A tyrosine, the only one in the target, sits on a strand beside a helix and the loop that follows it. Together they form the site approached here by a nanobody, on an SDR family NAD(P)-dependent oxidoreductase from Alphaproteobacteria. All structures and binding outcomes below come from computation, not measurement.

Target sequence: MSLFDLTGKVALLTGASKGMGLAMATALADHGATVVISARKQEALDTAAAGINARGKGTAYAVSCNVGDKDQLQALVDKTHALAGPIDIVIGNAGGQSLLRENLKNRR

Starting nanobody: QVQLVESGGGLVQPRGSLRLSCAASGFTSSIQAVSWYRQAPGKEREMVSTINIETGRTNYSDSVKGRFTISRDNAKNTVYLHMNSLKPEDTAVYYCNAVLRYDDPWGQGTQVTVSS

A model of the two together, with the target as the first chain:
């Protein structure tokens, strides 16, 4: 068993359609995590999620969100829970990280 | 598009049971997950339970764990909420919601009333 086995863990990553966010999402999924990746544009997210899923090591879902919009952040958290379950890991790569963390505290 | 219709609500005594149904129609193969929410008068809508349609994984809010069970019948495109040990605080309109790639349809709601 790997020390970094994330099987059964759920990660939510914002700003994750490219760059550092995508690299982190990919690494988490490669260790068995279910990742929900988010950014503003759905088509870029779909491409990123397909790339992660094609690796066959973890699972990725794509959910668009404007992290500066409180209602969209609430919907992102709700959809993550519906798709993947309670969130274990949160990685914010865009603005609105404070609002996202507050939303997650209120749902616990 | 996807349409959701809830049914099975009604009046029940405390400690009673009900089974709610959420029937999906339309392009149902696109549904990734189904959730039950509830809203009591003067309160915010809250999540009750979820099921991932692909994996069968279920989750429950703390207020209903051990009393409610979510399940699915893939052949009928229907998700059920089995509610046991009902309490007056479970009184609410219950809504189902589906997660799709481009749409989040909601049902119209079904009233559950728990009173002695």
């Amino acid at each position: 068993m790997s020390l970094f086995d994330l099987t059964g863990k759920v990660a939510l990553l914002t700003g994750a359609s490219k760059g550092m966010g995508l690299a982190m999402a990919t690494a988490l999924a490669d260790h068995g995590a279910t990742v929900v990746i988010s950014a503003r544009k759905q088509e870029a997210l779909d491409t990123a999620a397909a790339g992660i899923n094609a690796r066959g090591k973890g699972t990725a879902y794509a959910v668009s969100c404007n992290v500066g919009d409180k209602d969209q952040l609430q919907a992102l958290v709700d959809k993550t829970h519906a798709l993947a379950g309670p969130i274990d890991i949160v990685i914010g790569n865009a603005g609105g990280q404070s609002l996202l963390r507050e939303n997650l505290k209120n749902r616990r | 598009q996807v349409q959701l219709v809830e049914s099975g609500g009604g009046l029940v005594q405390p400690r009673g049971s009900l089974r709610l149904s959420c029937a999906a129609s339309g392009f149902t193969s696109s549904i990734q997950a189904v959730s039950w929410y509830r809203q009591a008068p003067g309160k915010e809508r809250e999540m009750v339970s979820t099921i991932n349609i692909e994996t069968g994984r279920t989750n429950y809010s703390d207020s209903v764990k051990g009393r409610f069970t979510i399940s699915r019948d893939n052949a009928k495109n229907t998700v059920y909420l089995h509610m046991n040990s009902l309490k007056p605080e479970d009184t609410a309109v219950y809504y189902c919601n589906a997660v799709l790639r481009y749409d989040d349809p909601w049902g119209q709601g079904t009233q559950v009333t728990v009173s002695s």

Residues are numbered sequentially along each chain, not by an antibody scheme. Each round makes a swap in the current lead, the best design so far.

What happens with E54Q, which turns an acid in the binder's CDR2 into a neutral amide?

Prediction: The design scores level with the start, which remains the lead. E54 only grazes target Y61, and Q54 has no steady contact. Elsewhere, binder Y102 gains contact with target Q42, while binder R57 loses its hydrogen bond to the backbone of target A84. The charge at 54 seems to matter little.

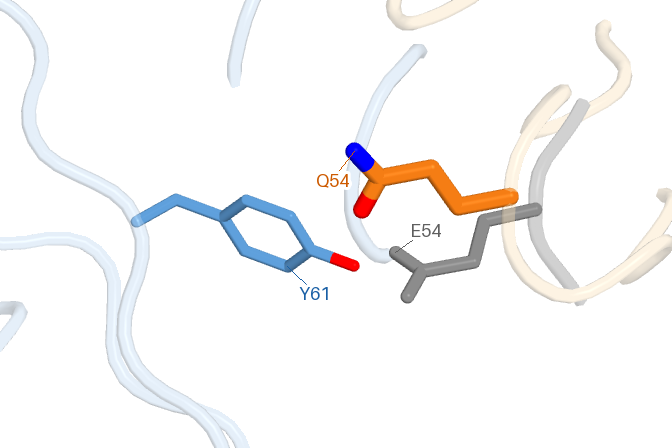
E54Q near target Y61, with the old side chain in gray, the new in orange and the target in blue. These views use one predicted model apiece and draw its polar contacts as dashes; only those that persist from model to model count as bonds in the text.

How does the reverse chemistry fare in CDR1, with Q32E?

Prediction: Modelled binding is weaker, and the swap is dropped. Either side chain rests against target L83. Binder Y102 picks up target Q42, but binder N59 loses target H81. A likely cost is placing a charge, which prefers water, against a hydrophobic leucine.

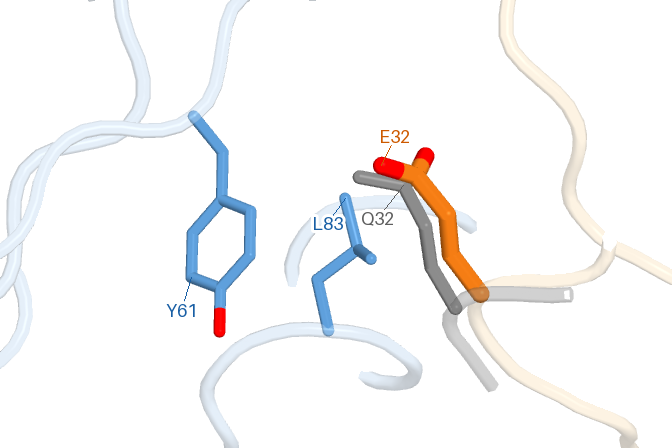
Q32E with target Y61 and L83.

What does R57S do, trading a long, charged CDR2 side chain for a short, polar one?

Prediction: Computed binding is essentially unchanged, so R57 stays. The arginine hydrogen-bonds to the backbone of target A84, whereas serine holds no lasting contact, and binder Y102 again meets target Q42. The arginine's bond appears dispensable.

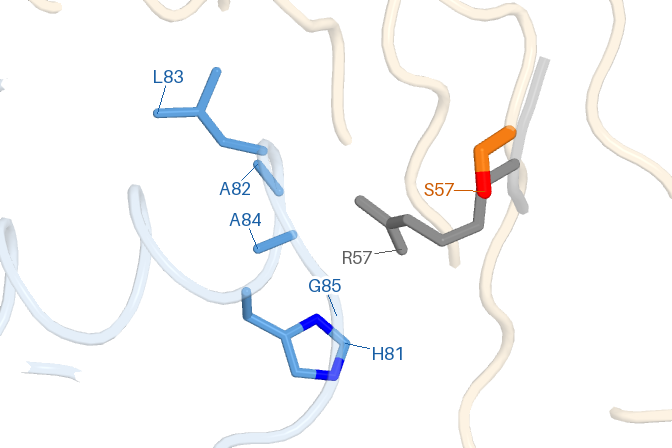
R57S beside the target stretch from H81 to G85.

Suppose N52F puts an aromatic ring into CDR2. What follows?

Prediction: The variant scores far below the current lead and is discarded. N52 hydrogen-bonds to target Y61 and to the backbone of target L83, bridging strand and helix. With F52, the nanobody cannot be placed reliably, so there are no new contacts to read. Phenylalanine's side chain can form neither bond, and its bulk may add to the trouble.

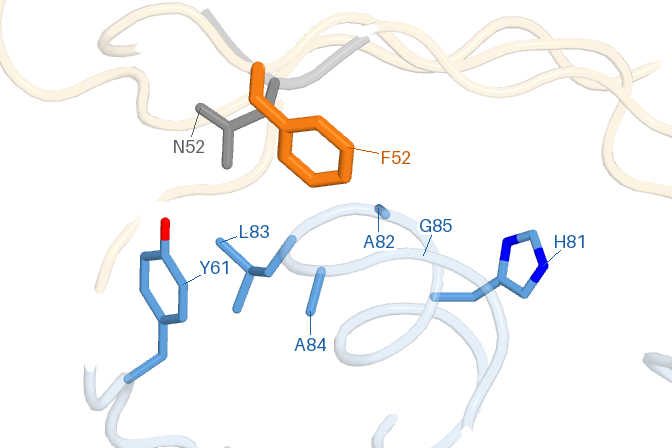
N52F with target Y61 and H81 through G85.

What comes of T50I, also in CDR2?

Prediction: This swap is expected to impair binding greatly, and it is not kept. T50 lies against target A82, while the isoleucine variant finds no dependable binding position. Replacing the hydroxyl with a larger hydrocarbon group plausibly crowds the target helix.

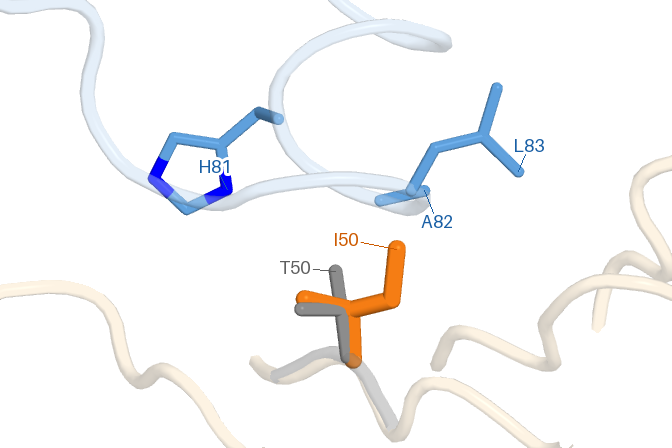
T50I laid onto the earlier design's pose, with target H81, A82 and L83.

And what of T50S at the same position?

Prediction: Modelled binding is stronger, and this design becomes the current lead. Serine still touches target A82. In the binder's framework, Y37 gains a hydrogen bond to target D78 and M47 settles against the same aspartate, although binder N59 loses its packing with target H81. Shedding a methyl group while keeping the hydroxyl may let the helix sit closer to the framework.

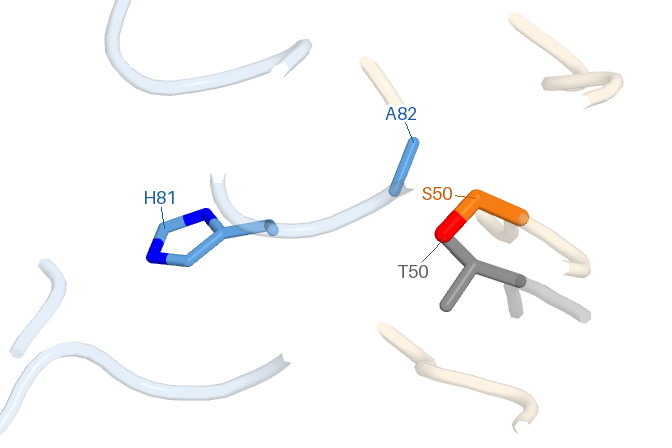
T50S with target H81 and A82.

How does Y102L, in CDR3, compare with that design?

Prediction: The two score about the same, and Y102 is retained. In the current lead, the tyrosine leans on target Q42 and hydrogen-bonds to target D46. Leucine keeps only the Q42 contact, suggesting that the bond adds little, perhaps because water can replace it.

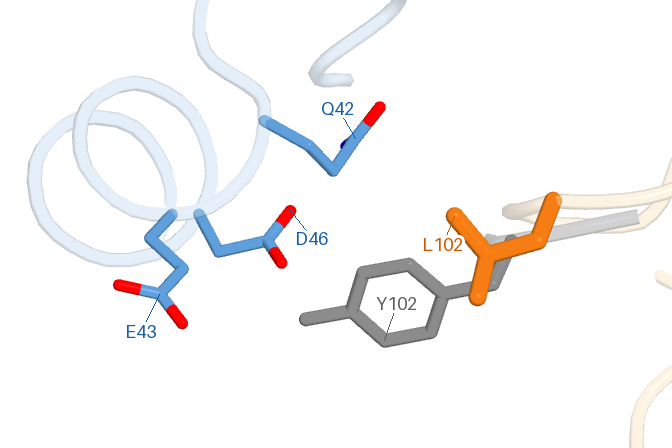
Y102L with target Q42, E43 and D46.

What if N52L replaces the CDR2 amide with a hydrocarbon of similar shape?

Prediction: The result is far inferior by the score, so N52 stays. Leucine touches target L83 but gives up the hydrogen bonds to that residue's backbone and to target Y61. Binder R57 gains a bond to the L83 backbone, while binder Y37 loses its bond to target D78. Since leucine and phenylalanine both fare badly, the polar amide seems to matter beyond its size.

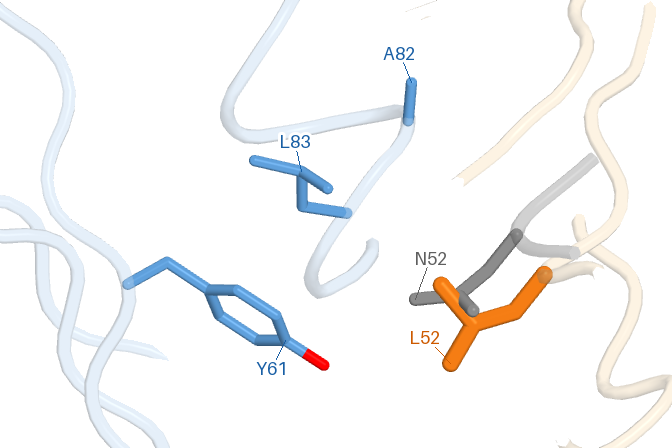
N52L with target Y61, A82 and L83.

Where does S50L leave the design?

Prediction: It scores far below the current lead and is set aside. S50 fits against target A82, but leucine yields no trustworthy model of the complex. Leucine branches farther from the backbone than isoleucine does, so the problem at 50 is probably bulk or the missing hydroxyl, more than the branch point.

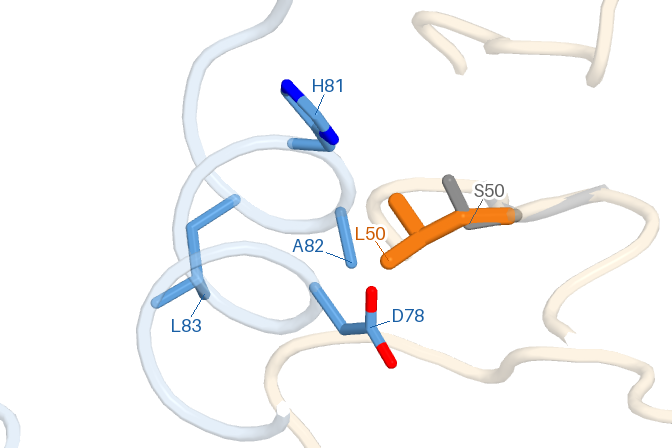
S50L laid onto the earlier design's pose, with target D78 and H81 through L83.

What is the effect of N59Y, at the end of CDR2?

Prediction: Computed binding is much stronger, and Y59 joins S50 in the current lead. N59 only brushes target H81 and P86, whereas tyrosine lies against H81, G85 and P86. Binder S50 gains a hydrogen bond to the H81 backbone and binder D62 reaches target R108, though binder R57 stops packing against target A84. The broad ring probably covers the turn out of the helix in a way that asparagine cannot.

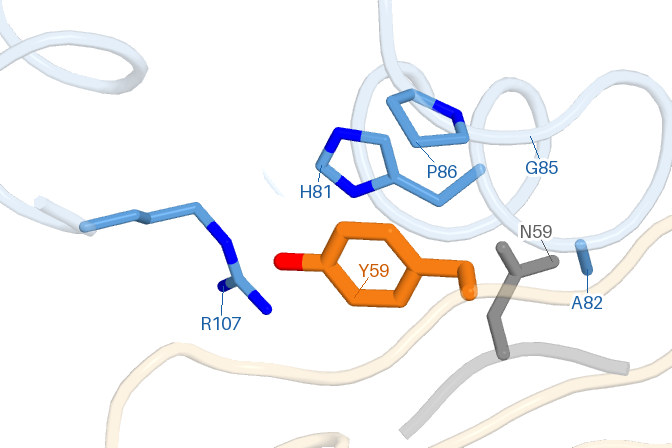
N59Y with target H81, A82, G85, P86 and R107.

What changes when Y59I puts a branched hydrocarbon there?

Prediction: The swap is expected to impair binding sharply, and tyrosine stays. Of the ring's target partners, isoleucine keeps only G85. The bond from binder S50 to target H81 disappears, as does the contact between binder D62 and target R108, while binder V99 gains target K79. Hydrophobicity alone appears to be no substitute for the ring's reach and flat face.

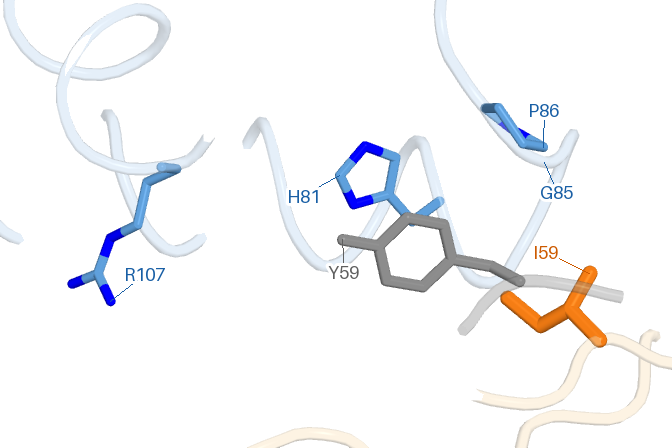
Y59I with target H81, G85, P86 and R107.

How does an aromatic ring fare at binder position 50, with S50F?

Prediction: Modelled binding is far weaker, and the swap is rejected. Serine now both touches target A82 and bonds to the backbone of target H81. The phenylalanine variant has no reliable placement, presumably because the ring lacks both the room to fit and a group to make that bond.

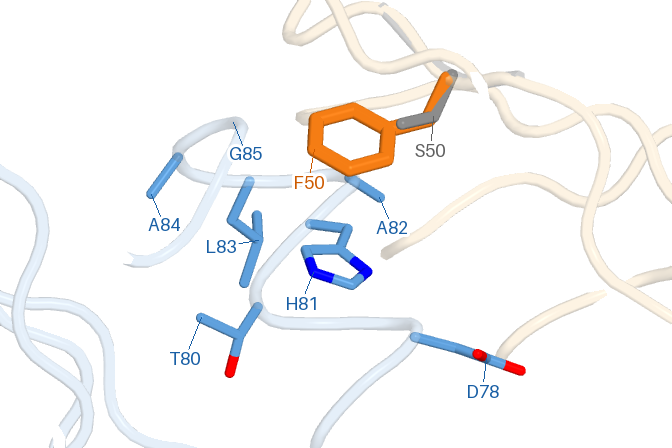
S50F laid onto the earlier design's pose, with target D78 and T80 through G85.

What about T58S, which removes a methyl group in CDR2?

Prediction: The score hardly moves, and T58 remains. Both residues merely skim target G85 and P86. The same chemical change helps at 50, but here the methyl seems to have little bearing on the fit.

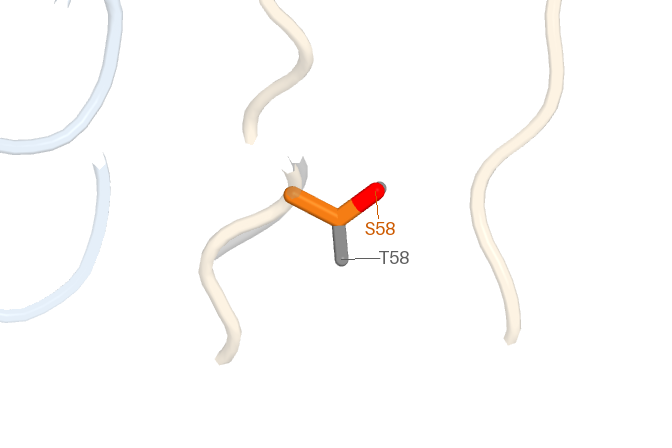
T58S, with no target residue close enough to be drawn.

What does V34M bring to CDR1?

Prediction: The variant is on a par with the current lead, which keeps V34. Neither valine nor methionine makes steady contact with the target. Binder D62 loses its contact with target R108, which suggests that this pairing contributes little.

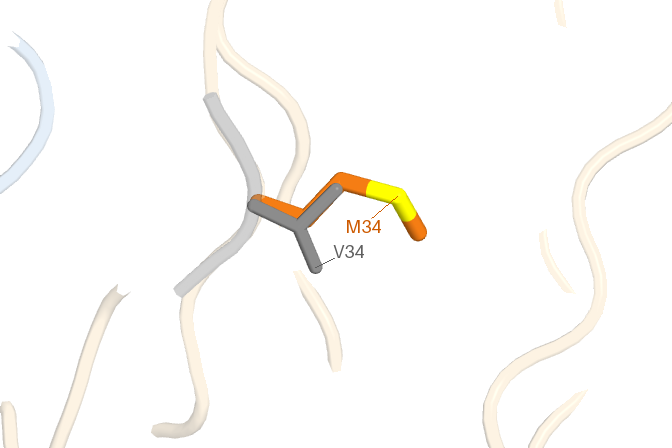
V34M, with no target residue near enough to show.

With Y59 in place, how does S50I turn out?

Prediction: It is far inferior by the score, and serine is kept. Where S50 meets target A82 and bonds to the backbone of target H81, isoleucine again leaves the complex without a credible arrangement. The tyrosine nearby apparently does not make this position any more accommodating.

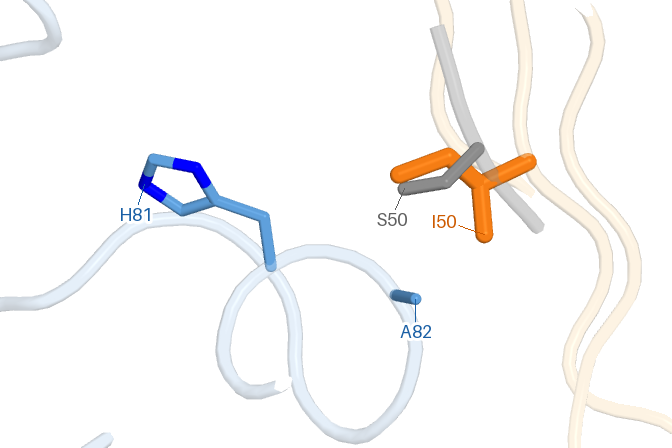
S50I with target H81 and A82.

What happens when A33P introduces proline into CDR1?

Prediction: The design scores below the current lead, so A33 stays. Proline touches target A82 as alanine does, and binder L100 gains contact with target L83. However, binder Q32 loses L83, and binder S50 and N52 lose their hydrogen bonds to target H81 and Y61, respectively. Proline's rigid ring may shift the loop enough to unsettle its neighbours.

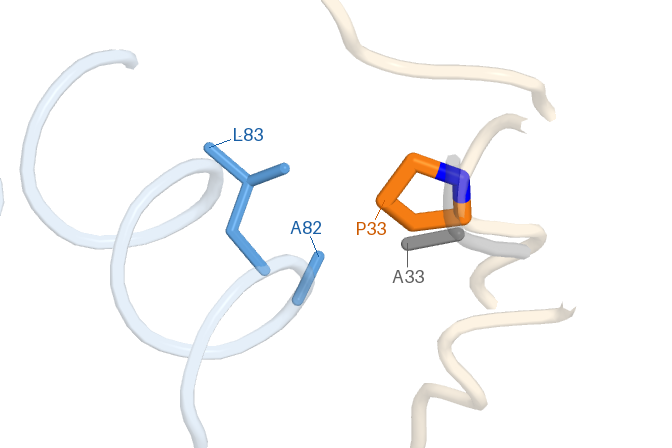
A33P with target A82 and L83.

The best design overall carries T50S and N59Y. Its predicted binding is far stronger than that of the start, and its interface is modelled with confidence.

Final nanobody: QVQLVESGGGLVQPRGSLRLSCAASGFTSSIQAVSWYRQAPGKEREMVSSINIETGRTYYSDSVKGRFTISRDNAKNTVYLHMNSLKPEDTAVYYCNAVLRYDDPWGQGTQVTVSS

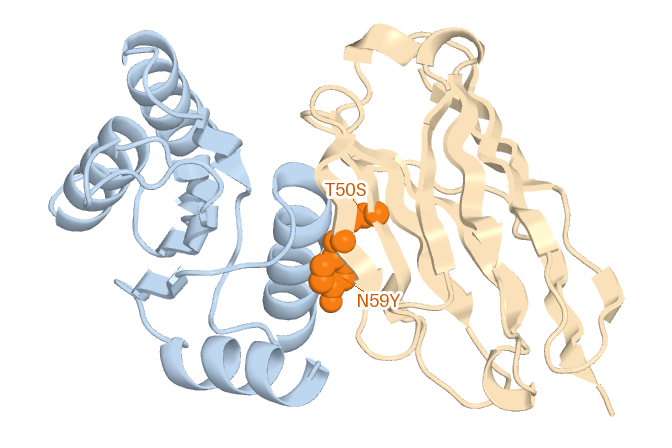
The final complex, with the target in pale blue, the binder in pale orange and the side chains changed by T50S and N59Y as orange spheres.

Against this target, the predictions favor a binder whose CDR2 fits closely around the end of the helix running through target D78 to A84. Binder position 50 does best with a small, polar serine against target A82 and the H81 backbone. Position 52 favors asparagine, bonding to target Y61 and the L83 backbone. Position 59 favors tyrosine, spread across target H81, G85 and P86. Around this core, binder Y37 and M47 meet target D78, binder V99 touches target L83, and binder D104 forms a salt bridge with target K79, though no swap tests these directly.

The swaps tried at binder positions 34, 54, 57, 58 and 102 make little predicted difference. What the predictions advise avoiding is a larger hydrophobic residue at 50, a nonpolar one at 52, isoleucine in place of the ring at 59, a negative charge at 32 and proline at 33.